Student: This site seems to ask two things of a binder at once: cover greasy side chains, and satisfy the positively charged lysines beside them. The target is the human PACAP type I receptor, a hormone receptor that recognizes the neuropeptide PACAP, and the binder is a nanobody.
Target sequence: MGSMAHSDGIFKKEQAMCLEKIQRANELMGFNDSSPGCPGMWDNITCWKPAHVGEMVLVSCPELFRIFNPDQDMGVVSRNCTEDGWSEPFPHYFDACGFDEYESET
Starting nanobody: QVQLVESGGGLVQPGGSLRLSCAASGFTFGDYVMNWYRQVPGQGLEWVTSISPDGIENYADSVKGRFTVSRDNPKSTVSLQMNSLKPEDTGVYYCMADDISAPFDEHWGQGTQVTVSS

Co-folded model of the target and the binder:
């Protein structure tokens, strides 16, 4: 219940910060026909920096996930930059970060 | 203080081999993705290869089958074995450490020159 209203404000702030970081990082990338890439992306949870095709990017679960699950080891999520763009997160956030298992039982 | 120091660059003939090394300090090496980039004359910075904390390797198409990345977590080093070198591989090679908890906080070395010429 309270996490829905709480997370709305946090996600908007996180999104705005992410879009600013992405704009700067995208300008620094040298994507072209011989070095293609995936632009930075906000997927509503994680701010993914831009990457080159073939590159796998790893990030740890967001700090909010750790606050709600303090005894759980930090999970890691990856995405591959492919010729068709970003892959889906692997594992899915639910499996990697344990988010819904704890949130659904308030 | 985070430091990355590349070494092993030099002049080599086409078809030759070089092994680059990157010594890291000032952070928990096992939590970082380690990367190699290169600056080729007249071009932007080009990604070469990455190796994840648990040893998963990814390569740019231009180097697949010729380059091999490896890491030694106890020694806090990452290495790049470069075989069958071509003149197009000439450039300054940079080691970069990417913190998975703060991936926009990239740490870069000073670079080492690799020149492939007869």

Tutor: That is the problem in brief. Everything we discuss, structures and outcomes alike, is a model's prediction that no experiment has tested. Residues are counted straight along each chain as shown. On the target, Leu58, Val59 and Met56 offer a hydrophobic surface, while Lys21 and Lys49 bring positive charge near Cys47 and Trp48. In the starting nanobody, our first baseline, Val33 in CDR1 and Ile100 in CDR3 cover target Leu58, and framework Trp47 rests on target His52, Gly54 and Glu55. CDR3 also places Phe104 against Lys21, Cys47, Trp48 and Lys49, while Asp98 and Glu106 both form salt bridges with Lys49.

Student: I'd appreciate your view on a variant with two mutations, serine 52 to tryptophan in CDR2 and phenylalanine 104 to leucine in CDR3. Ser52 only grazes target Leu58; Phe104 has the broad contacts you described. Does the pair make the binder stick better?

Tutor: No, predicted binding gets much worse. The model finds no dependable placement for the complex, so there are no new contacts to interpret. Leucine lacks the aromatic ring that Phe104 lays against the target, which may contribute, but the pair can't be separated here.

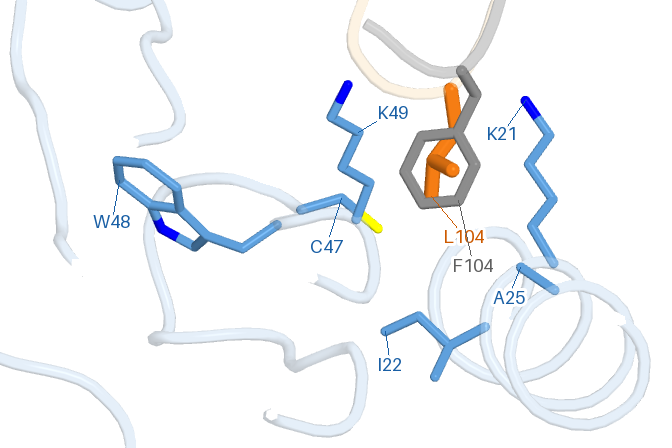
Phenylalanine 104 to leucine, with the old side chain gray, the new one orange and target residues including Lys21, Cys47, Trp48 and Lys49 blue. The close-ups each come from a single predicted structure, whose polar contacts are dashed; the discussion ignores those that don't recur across predictions.

Student: Suppose someone swapped in serine 101 to glutamate and glutamate 106 to lysine, both in CDR3. Ser101 lightly touches target Ser60, and Glu106 pairs with target Lys49. Would that be an upgrade?

Tutor: No, a steep downgrade, by prediction. Again the modelled complex has no reliable arrangement. Lysine at 106 would put positive charge where a negative one met Lys49, a plausible source of trouble, though glutamate 101 could share the blame.

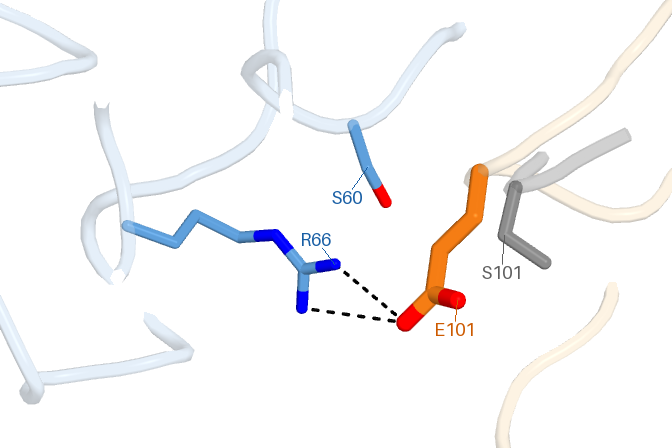
Serine 101 to glutamate, with target residues Ser60 and Arg66.

Student: Will phenylalanine 104 to arginine, alone, let the binder engage the target more strongly? The baseline Phe104 still lies on Lys21, Cys47, Trp48 and Lys49 of the target.

Tutor: No, far less strongly, according to the model, and the binding arrangement is lost once more. This time one mutation is enough. Arginine swaps an aromatic ring for a positive charge near two target lysines, so repulsion is a likely factor.

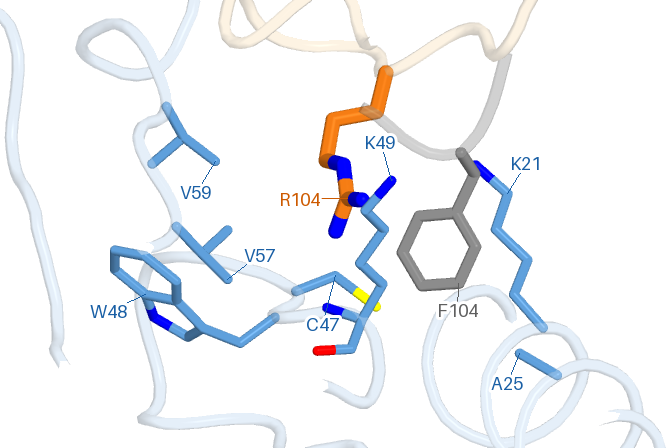
Phenylalanine 104 to arginine, laid onto the earlier design's pose, with target residues including Lys21, Trp48 and Lys49.

Student: Rate proline 53 to arginine, in CDR2: helps, hurts, or neutral? Pro53 makes only slight contact with target Leu58.

Tutor: Hurts, the predictions say. Arg53 reaches target Met74, but only lightly, and the whole pose shifts. Binder Tyr37 gains contact with target Glu55, while Val33 loses Leu58, Trp47 loses His52, and the backbone of Pro103 loses its hydrogen bond to Lys49. The new charged side chain appears to earn too little to pay for those losses.

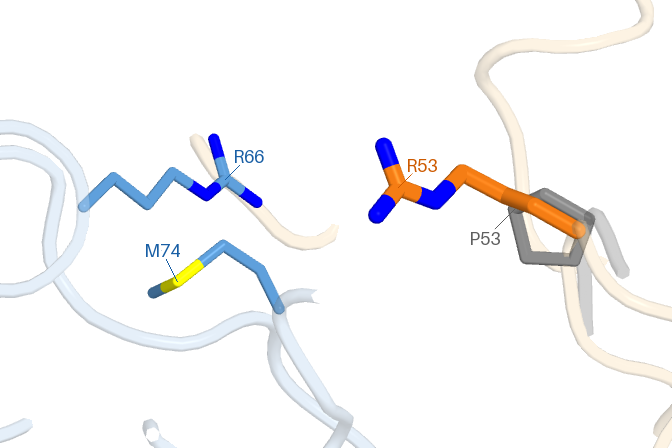
Proline 53 to arginine, with the old binder laid onto the new pose and target residues Arg66 and Met74.

Student: Assess whether asparagine 58 to tyrosine, also in CDR2, damages binding. Asn58 sits against target Met56.

Tutor: It does; predicted binding suffers. Tyr58 keeps Met56 and adds Leu58, yet the pose moves. Trp47 comes away from target His52, and Pro103 loses both its backbone hydrogen bond to Lys49 and its contact with Val59. The extra aromatic contact probably doesn't compensate for what the neighbours give up.

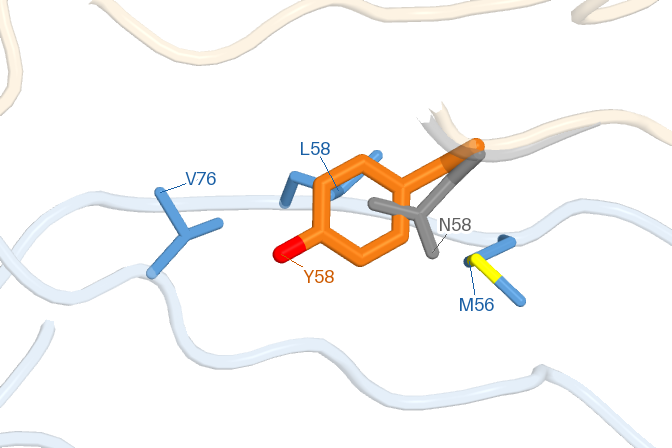
Asparagine 58 to tyrosine, with the old binder laid onto the new pose and target residues Met56, Leu58 and Val76.

Student: Say we engineered valine 33 to isoleucine together with proline 53 to arginine. Val33 covers target Leu58, and Pro53 just brushes it. Gain, loss, or no real change?

Tutor: A loss, in the model's estimate. Ile33 still covers Leu58, but Arg53 finds no lasting partner, and the Pro103 backbone hydrogen bond to Lys49 disappears again. Since arginine 53 was also unfavorable alone, it may be the burden here; isoleucine's own effect remains unknown.

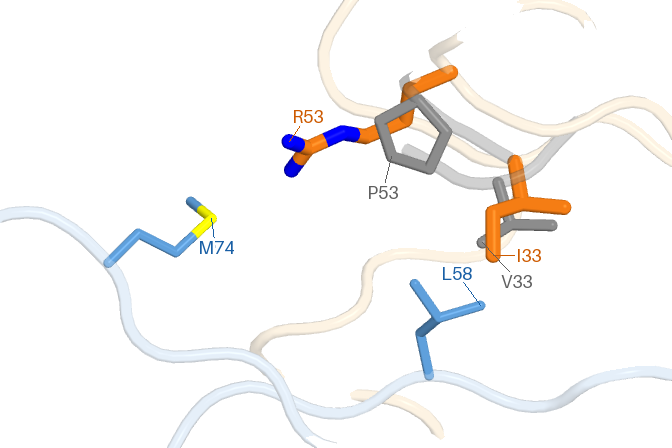
Valine 33 to isoleucine and proline 53 to arginine, with target residues Leu58 and Met74.

Student: Does serine 52 to leucine plus aspartate 98 to glutamate make the binder stick better? Ser52 grazes target Leu58, and Asp98 forms a salt bridge with target Lys49.

Tutor: No, predicted binding stays roughly where it was, so the baseline is kept. Leu52 makes fuller contact with Leu58, and Glu98 preserves the salt bridge. Glutamate carries the same charge as aspartate, which may explain why that contact survives. Why the added leucine contact brings no overall benefit isn't clear.

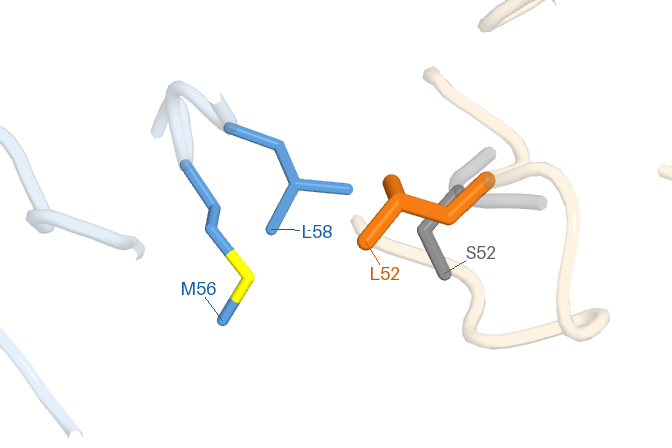
Serine 52 to leucine, with target residues Met56 and Leu58.

Student: Suppose someone swapped in glutamate 106 to aspartate. The old residue pairs with target Lys49. Would that be an upgrade?

Tutor: No, a downgrade, as predicted. Asp106 retains the salt bridge, but Trp47 loses target Gly54 and the Pro103 backbone hydrogen bond to Lys49 goes. Aspartate is shorter, so keeping the charge pair may require a small, costly adjustment nearby.

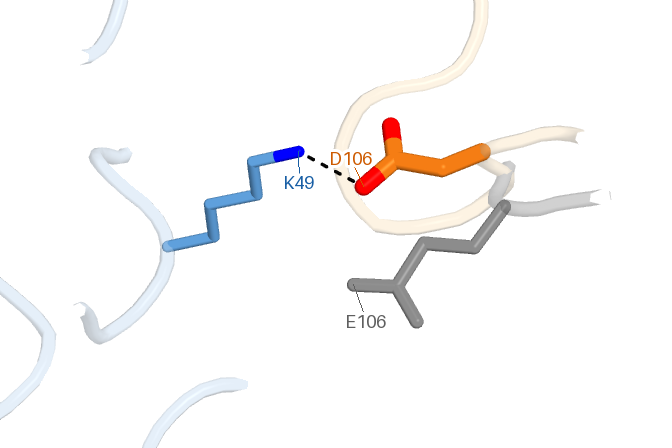
Glutamate 106 to aspartate, with target residue Lys49.

Student: Will asparagine 35 to threonine and asparagine 58 to arginine let the binder engage the target more strongly? Asn35, in CDR1, has no steady target contact; Asn58 rests on target Met56.

Tutor: Yes, more strongly, by the model's reckoning, and both mutations enter the new baseline. Arg58 keeps Met56 and adds a hydrogen bond to target Asn80. Thr35 only skims Glu55, while Ile100 gains Val76. Arginine's length and polarity suit contact with both Met56 and Asn80, a likely contribution, but threonine's share isn't isolated.

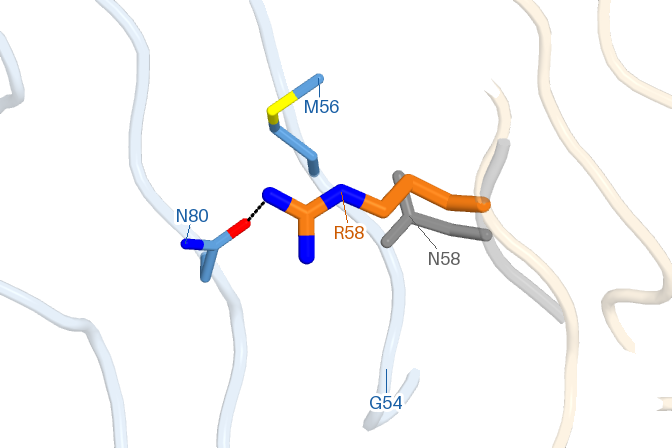
Asparagine 58 to arginine, with target residues Gly54, Met56 and Asn80.

Student: On that new baseline, rate glutamate 106 to lysine on its own: helps, hurts, or neutral? Glu106 still pairs with target Lys49.

Tutor: Hurts, and badly, in the predictions. No trustworthy pose remains. With no companion mutation, the charge reversal is sufficient for a large loss, probably because two lysines now repel where opposite charges attracted.

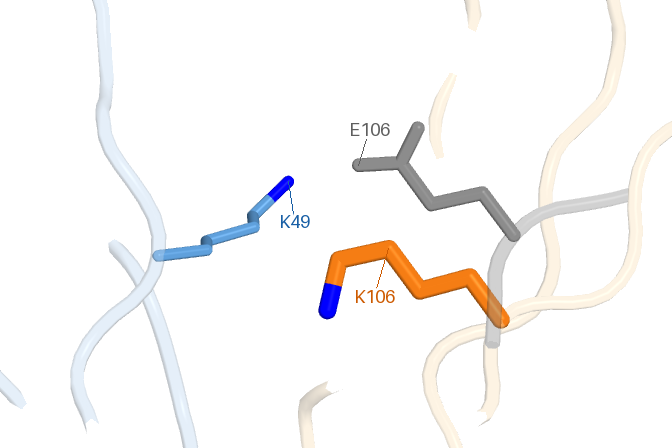
Glutamate 106 to lysine, with target residue Lys49.

Student: Assess whether serine 52 to tyrosine and proline 103 to phenylalanine damage binding. Ser52 barely meets target Leu58; Pro103 contacts target Lys49 and gives it a backbone hydrogen bond.

Tutor: They don't; predicted binding improves, and both join the baseline. Tyr52 covers Met56 and Leu58, and its side chain hydrogen-bonds to the backbone of Met56. Phe103 reaches Met17, Cys18, Lys21 and Cys47. Elsewhere, Tyr37 gains Met29 and the Arg58 side chain bonds to the Gly54 backbone, while Ile100 gives up Val59 and Ser60, and Phe104 gives up Trp48. Larger aromatic surfaces plausibly outweigh those losses, but the two mutations can't be ranked.

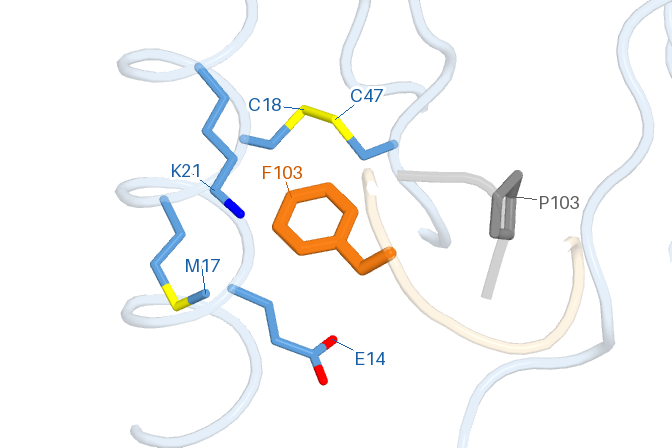
Proline 103 to phenylalanine, with the old binder laid onto the new pose and target residues including Met17, Cys18, Lys21 and Cys47.

Student: Say we engineered valine 33 to leucine and aspartate 98 to glutamate into this baseline. Val33 covers target Leu58; Asp98 contacts and pairs with target Lys49. Gain, loss, or no real change?

Tutor: No real change is predicted, and the baseline stands. Leu33 loses steady contact, but Glu98 keeps both interactions with Lys49. Framework Leu45 also picks up Met29 and a backbone-to-backbone hydrogen bond with Gly30. Those gains may offset the loss at 33.

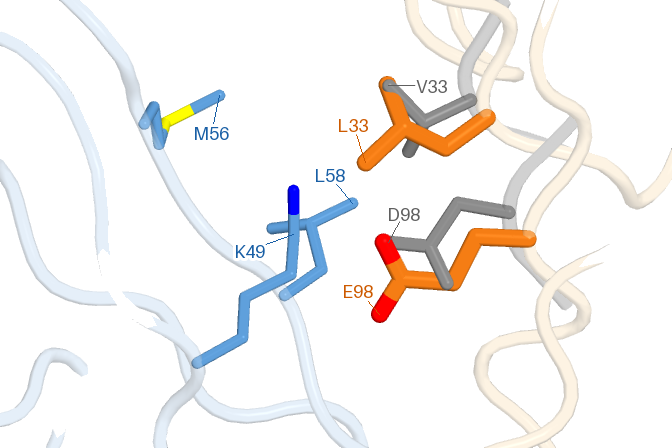
Valine 33 to leucine and aspartate 98 to glutamate, with target residues Lys49, Met56 and Leu58.

Student: Does tyrosine 52 to asparagine with aspartate 98 to tyrosine make the binder stick better? Tyr52 covers Met56 and Leu58 and bonds to the Met56 backbone; Asp98 pairs with Lys49, all on the target.

Tutor: No, it makes predicted binding worse. Asn52 merely skims its old partners. Tyr98 touches Lys49 and Val57, and its side chain bonds to the Leu58 backbone. Tyr37 gains a hydrogen bond to Lys49, Ile100 gains Val59 and Phe103 gains Glu14. Still, the salt bridges from both 98 and 106 to Lys49 are gone. Losing that charge pairing is a likely cost, though the shrunken residue 52 may matter too.

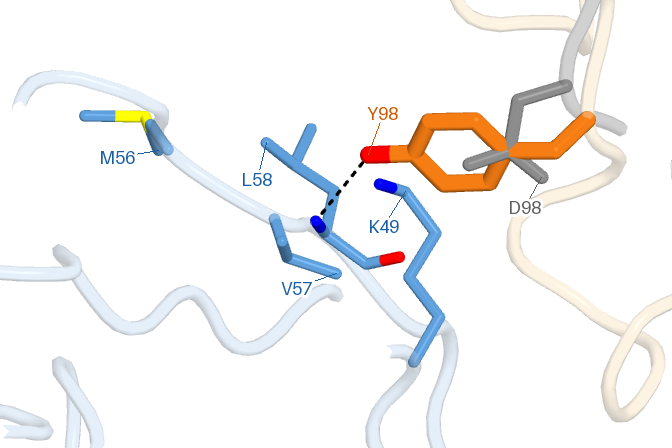
Aspartate 98 to tyrosine, with target residues Lys49, Met56, Val57 and Leu58.

Student: Suppose someone swapped in arginine 58 to leucine and phenylalanine 103 to proline. Arg58 contacts target Met56 and hydrogen-bonds to Asn80 and the Gly54 backbone; Phe103 covers Met17, Cys18, Lys21 and Cys47. Would that be an upgrade?

Tutor: No, a large downgrade, by prediction. Leu58 of the binder keeps only Met56, and Pro103 weakly touches Cys47, Lys49 and Val59. The pose shifts: Leu45 gains His52 and Tyr52 bonds to the Leu58 backbone of the target, but Tyr37 loses Met29, Trp47 loses His52 and Tyr52 loses Met56. Removing polar reach and aromatic surface together probably hurts, in unknown proportions.

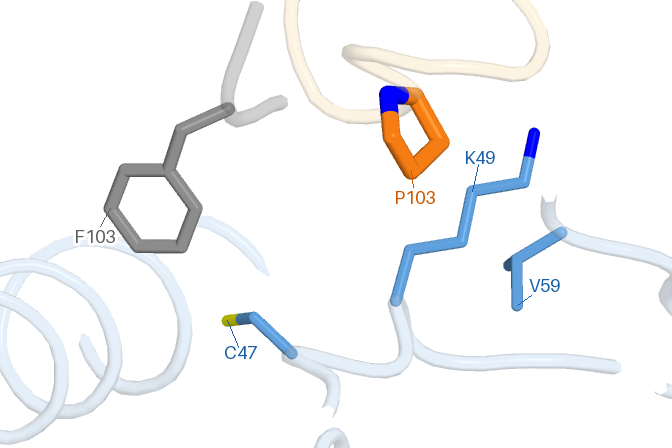
Phenylalanine 103 to proline, with the old binder laid onto the new pose and target residues Cys47, Lys49 and Val59.

Student: Will alanine 102 to proline, in CDR3, let the binder engage the target more strongly? Ala102 has no steady target contact.

Tutor: Yes, more strongly, the model predicts, and it is carried forward. Pro102 rests on target Pro62 and forms a backbone-to-backbone hydrogen bond with Cys47. Phe104 regains Trp48, and its backbone hydrogen-bonds to Lys21. Proline's restricted backbone may favor this loop shape, and here the benefit belongs to a single mutation.

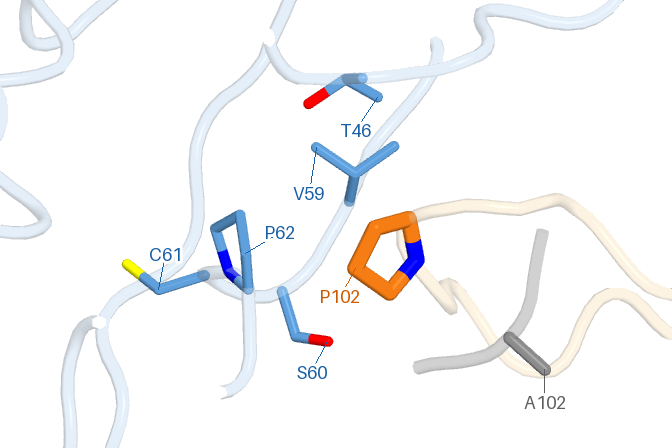
Alanine 102 to proline, with the old binder laid onto the new pose and target residues including Thr46, Cys61 and Pro62.

Student: Rate proline 102 to asparagine with phenylalanine 104 to glutamine: helps, hurts, or neutral? Pro102 holds target Cys47 and Pro62. Phe104 covers Lys21, Ile22, Ala25, Cys47, Trp48 and Lys49, with its backbone bonded to Lys21.

Tutor: Hurts, on the model's evidence. Asn102 has no lasting contact, and Gln104 only brushes Lys21 and Cys47. Ile100 gains Val59 and Val76, evidently not enough. Glutamine is polar and lacks an aromatic ring, so it probably covers this greasy surface poorly, though the loss at 102 may contribute.

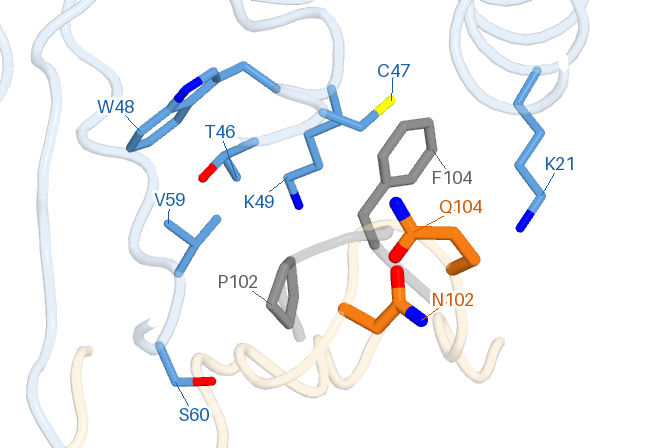
Proline 102 to asparagine and phenylalanine 104 to glutamine, with target residues including Lys21, Cys47, Trp48 and Lys49.

Student: Assess whether tyrosine 52 to phenylalanine and isoleucine 56 to tyrosine, both in CDR2, damage binding. Tyr52 covers target Met56 and Leu58 and bonds to the Met56 backbone; Ile56 has no steady contact.

Tutor: They don't; predicted binding is stable, and the baseline remains. Phe52 keeps both hydrophobic contacts but loses the hydrogen bond, as expected without tyrosine's hydroxyl. Tyr56 now touches Met56, and Leu45 gains a backbone-to-backbone hydrogen bond with Met29. These changes may balance.

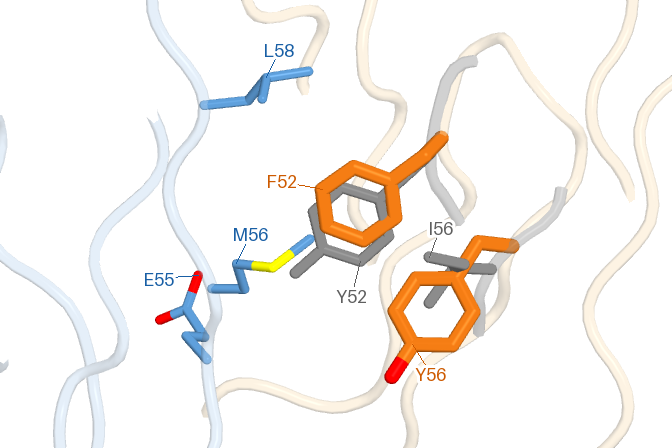
Tyrosine 52 to phenylalanine and isoleucine 56 to tyrosine, with target residues Glu55, Met56 and Leu58.

Student: So which design finishes on top?

Tutor: The baseline carrying threonine 35, tyrosine 52, arginine 58, proline 102 and phenylalanine 103. It is predicted to be far better than the start, with a confidently modelled interface.
Final nanobody: QVQLVESGGGLVQPGGSLRLSCAASGFTFGDYVMTWYRQVPGQGLEWVTSIYPDGIERYADSVKGRFTVSRDNPKSTVSLQMNSLKPEDTGVYYCMADDISPFFDEHWGQGTQVTVSS

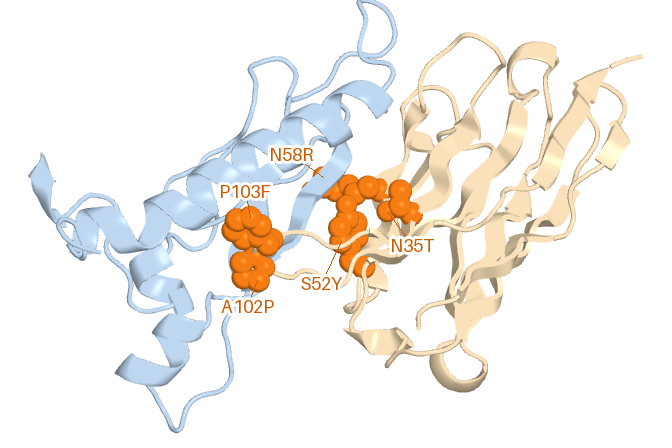
The whole final complex, with the target pale blue, the binder pale orange and the side chains that differ from the start shown as orange spheres.

Student: What, then, does this target want from a binder?

Tutor: The predictions favor an acid facing Lys49 and aromatic rings over the greasy surface around it. At 106, glutamate is preferred: aspartate weakens the design, and lysine is severely unfavorable. At 98, either acid seems acceptable, while tyrosine appears in a losing pair. Phenylalanine 104 looks essential, since arginine alone is very costly, and leucine and glutamine both occur in losing pairs.

Phenylalanine 103 and tyrosine 52 arrive together, so their separate value is uncertain. Phenylalanine seems tolerable at 52, but small, polar asparagine appears in a weaker variant. Arginine 58 offers reach and hydrogen bonding, though its gain came alongside threonine 35; tyrosine there is unfavorable by itself. Proline 102 has the clearest individual support among the retained mutations. Valine 33 covers Leu58 on the target, but its exact shape may matter less, as leucine came through without a net loss in its pair.

Avoid positive charge at 104 or 106, and arginine at 53. Above all, don't judge a mutation by its new contact alone: tyrosine 58 gains one, yet the predicted interface around it gets worse.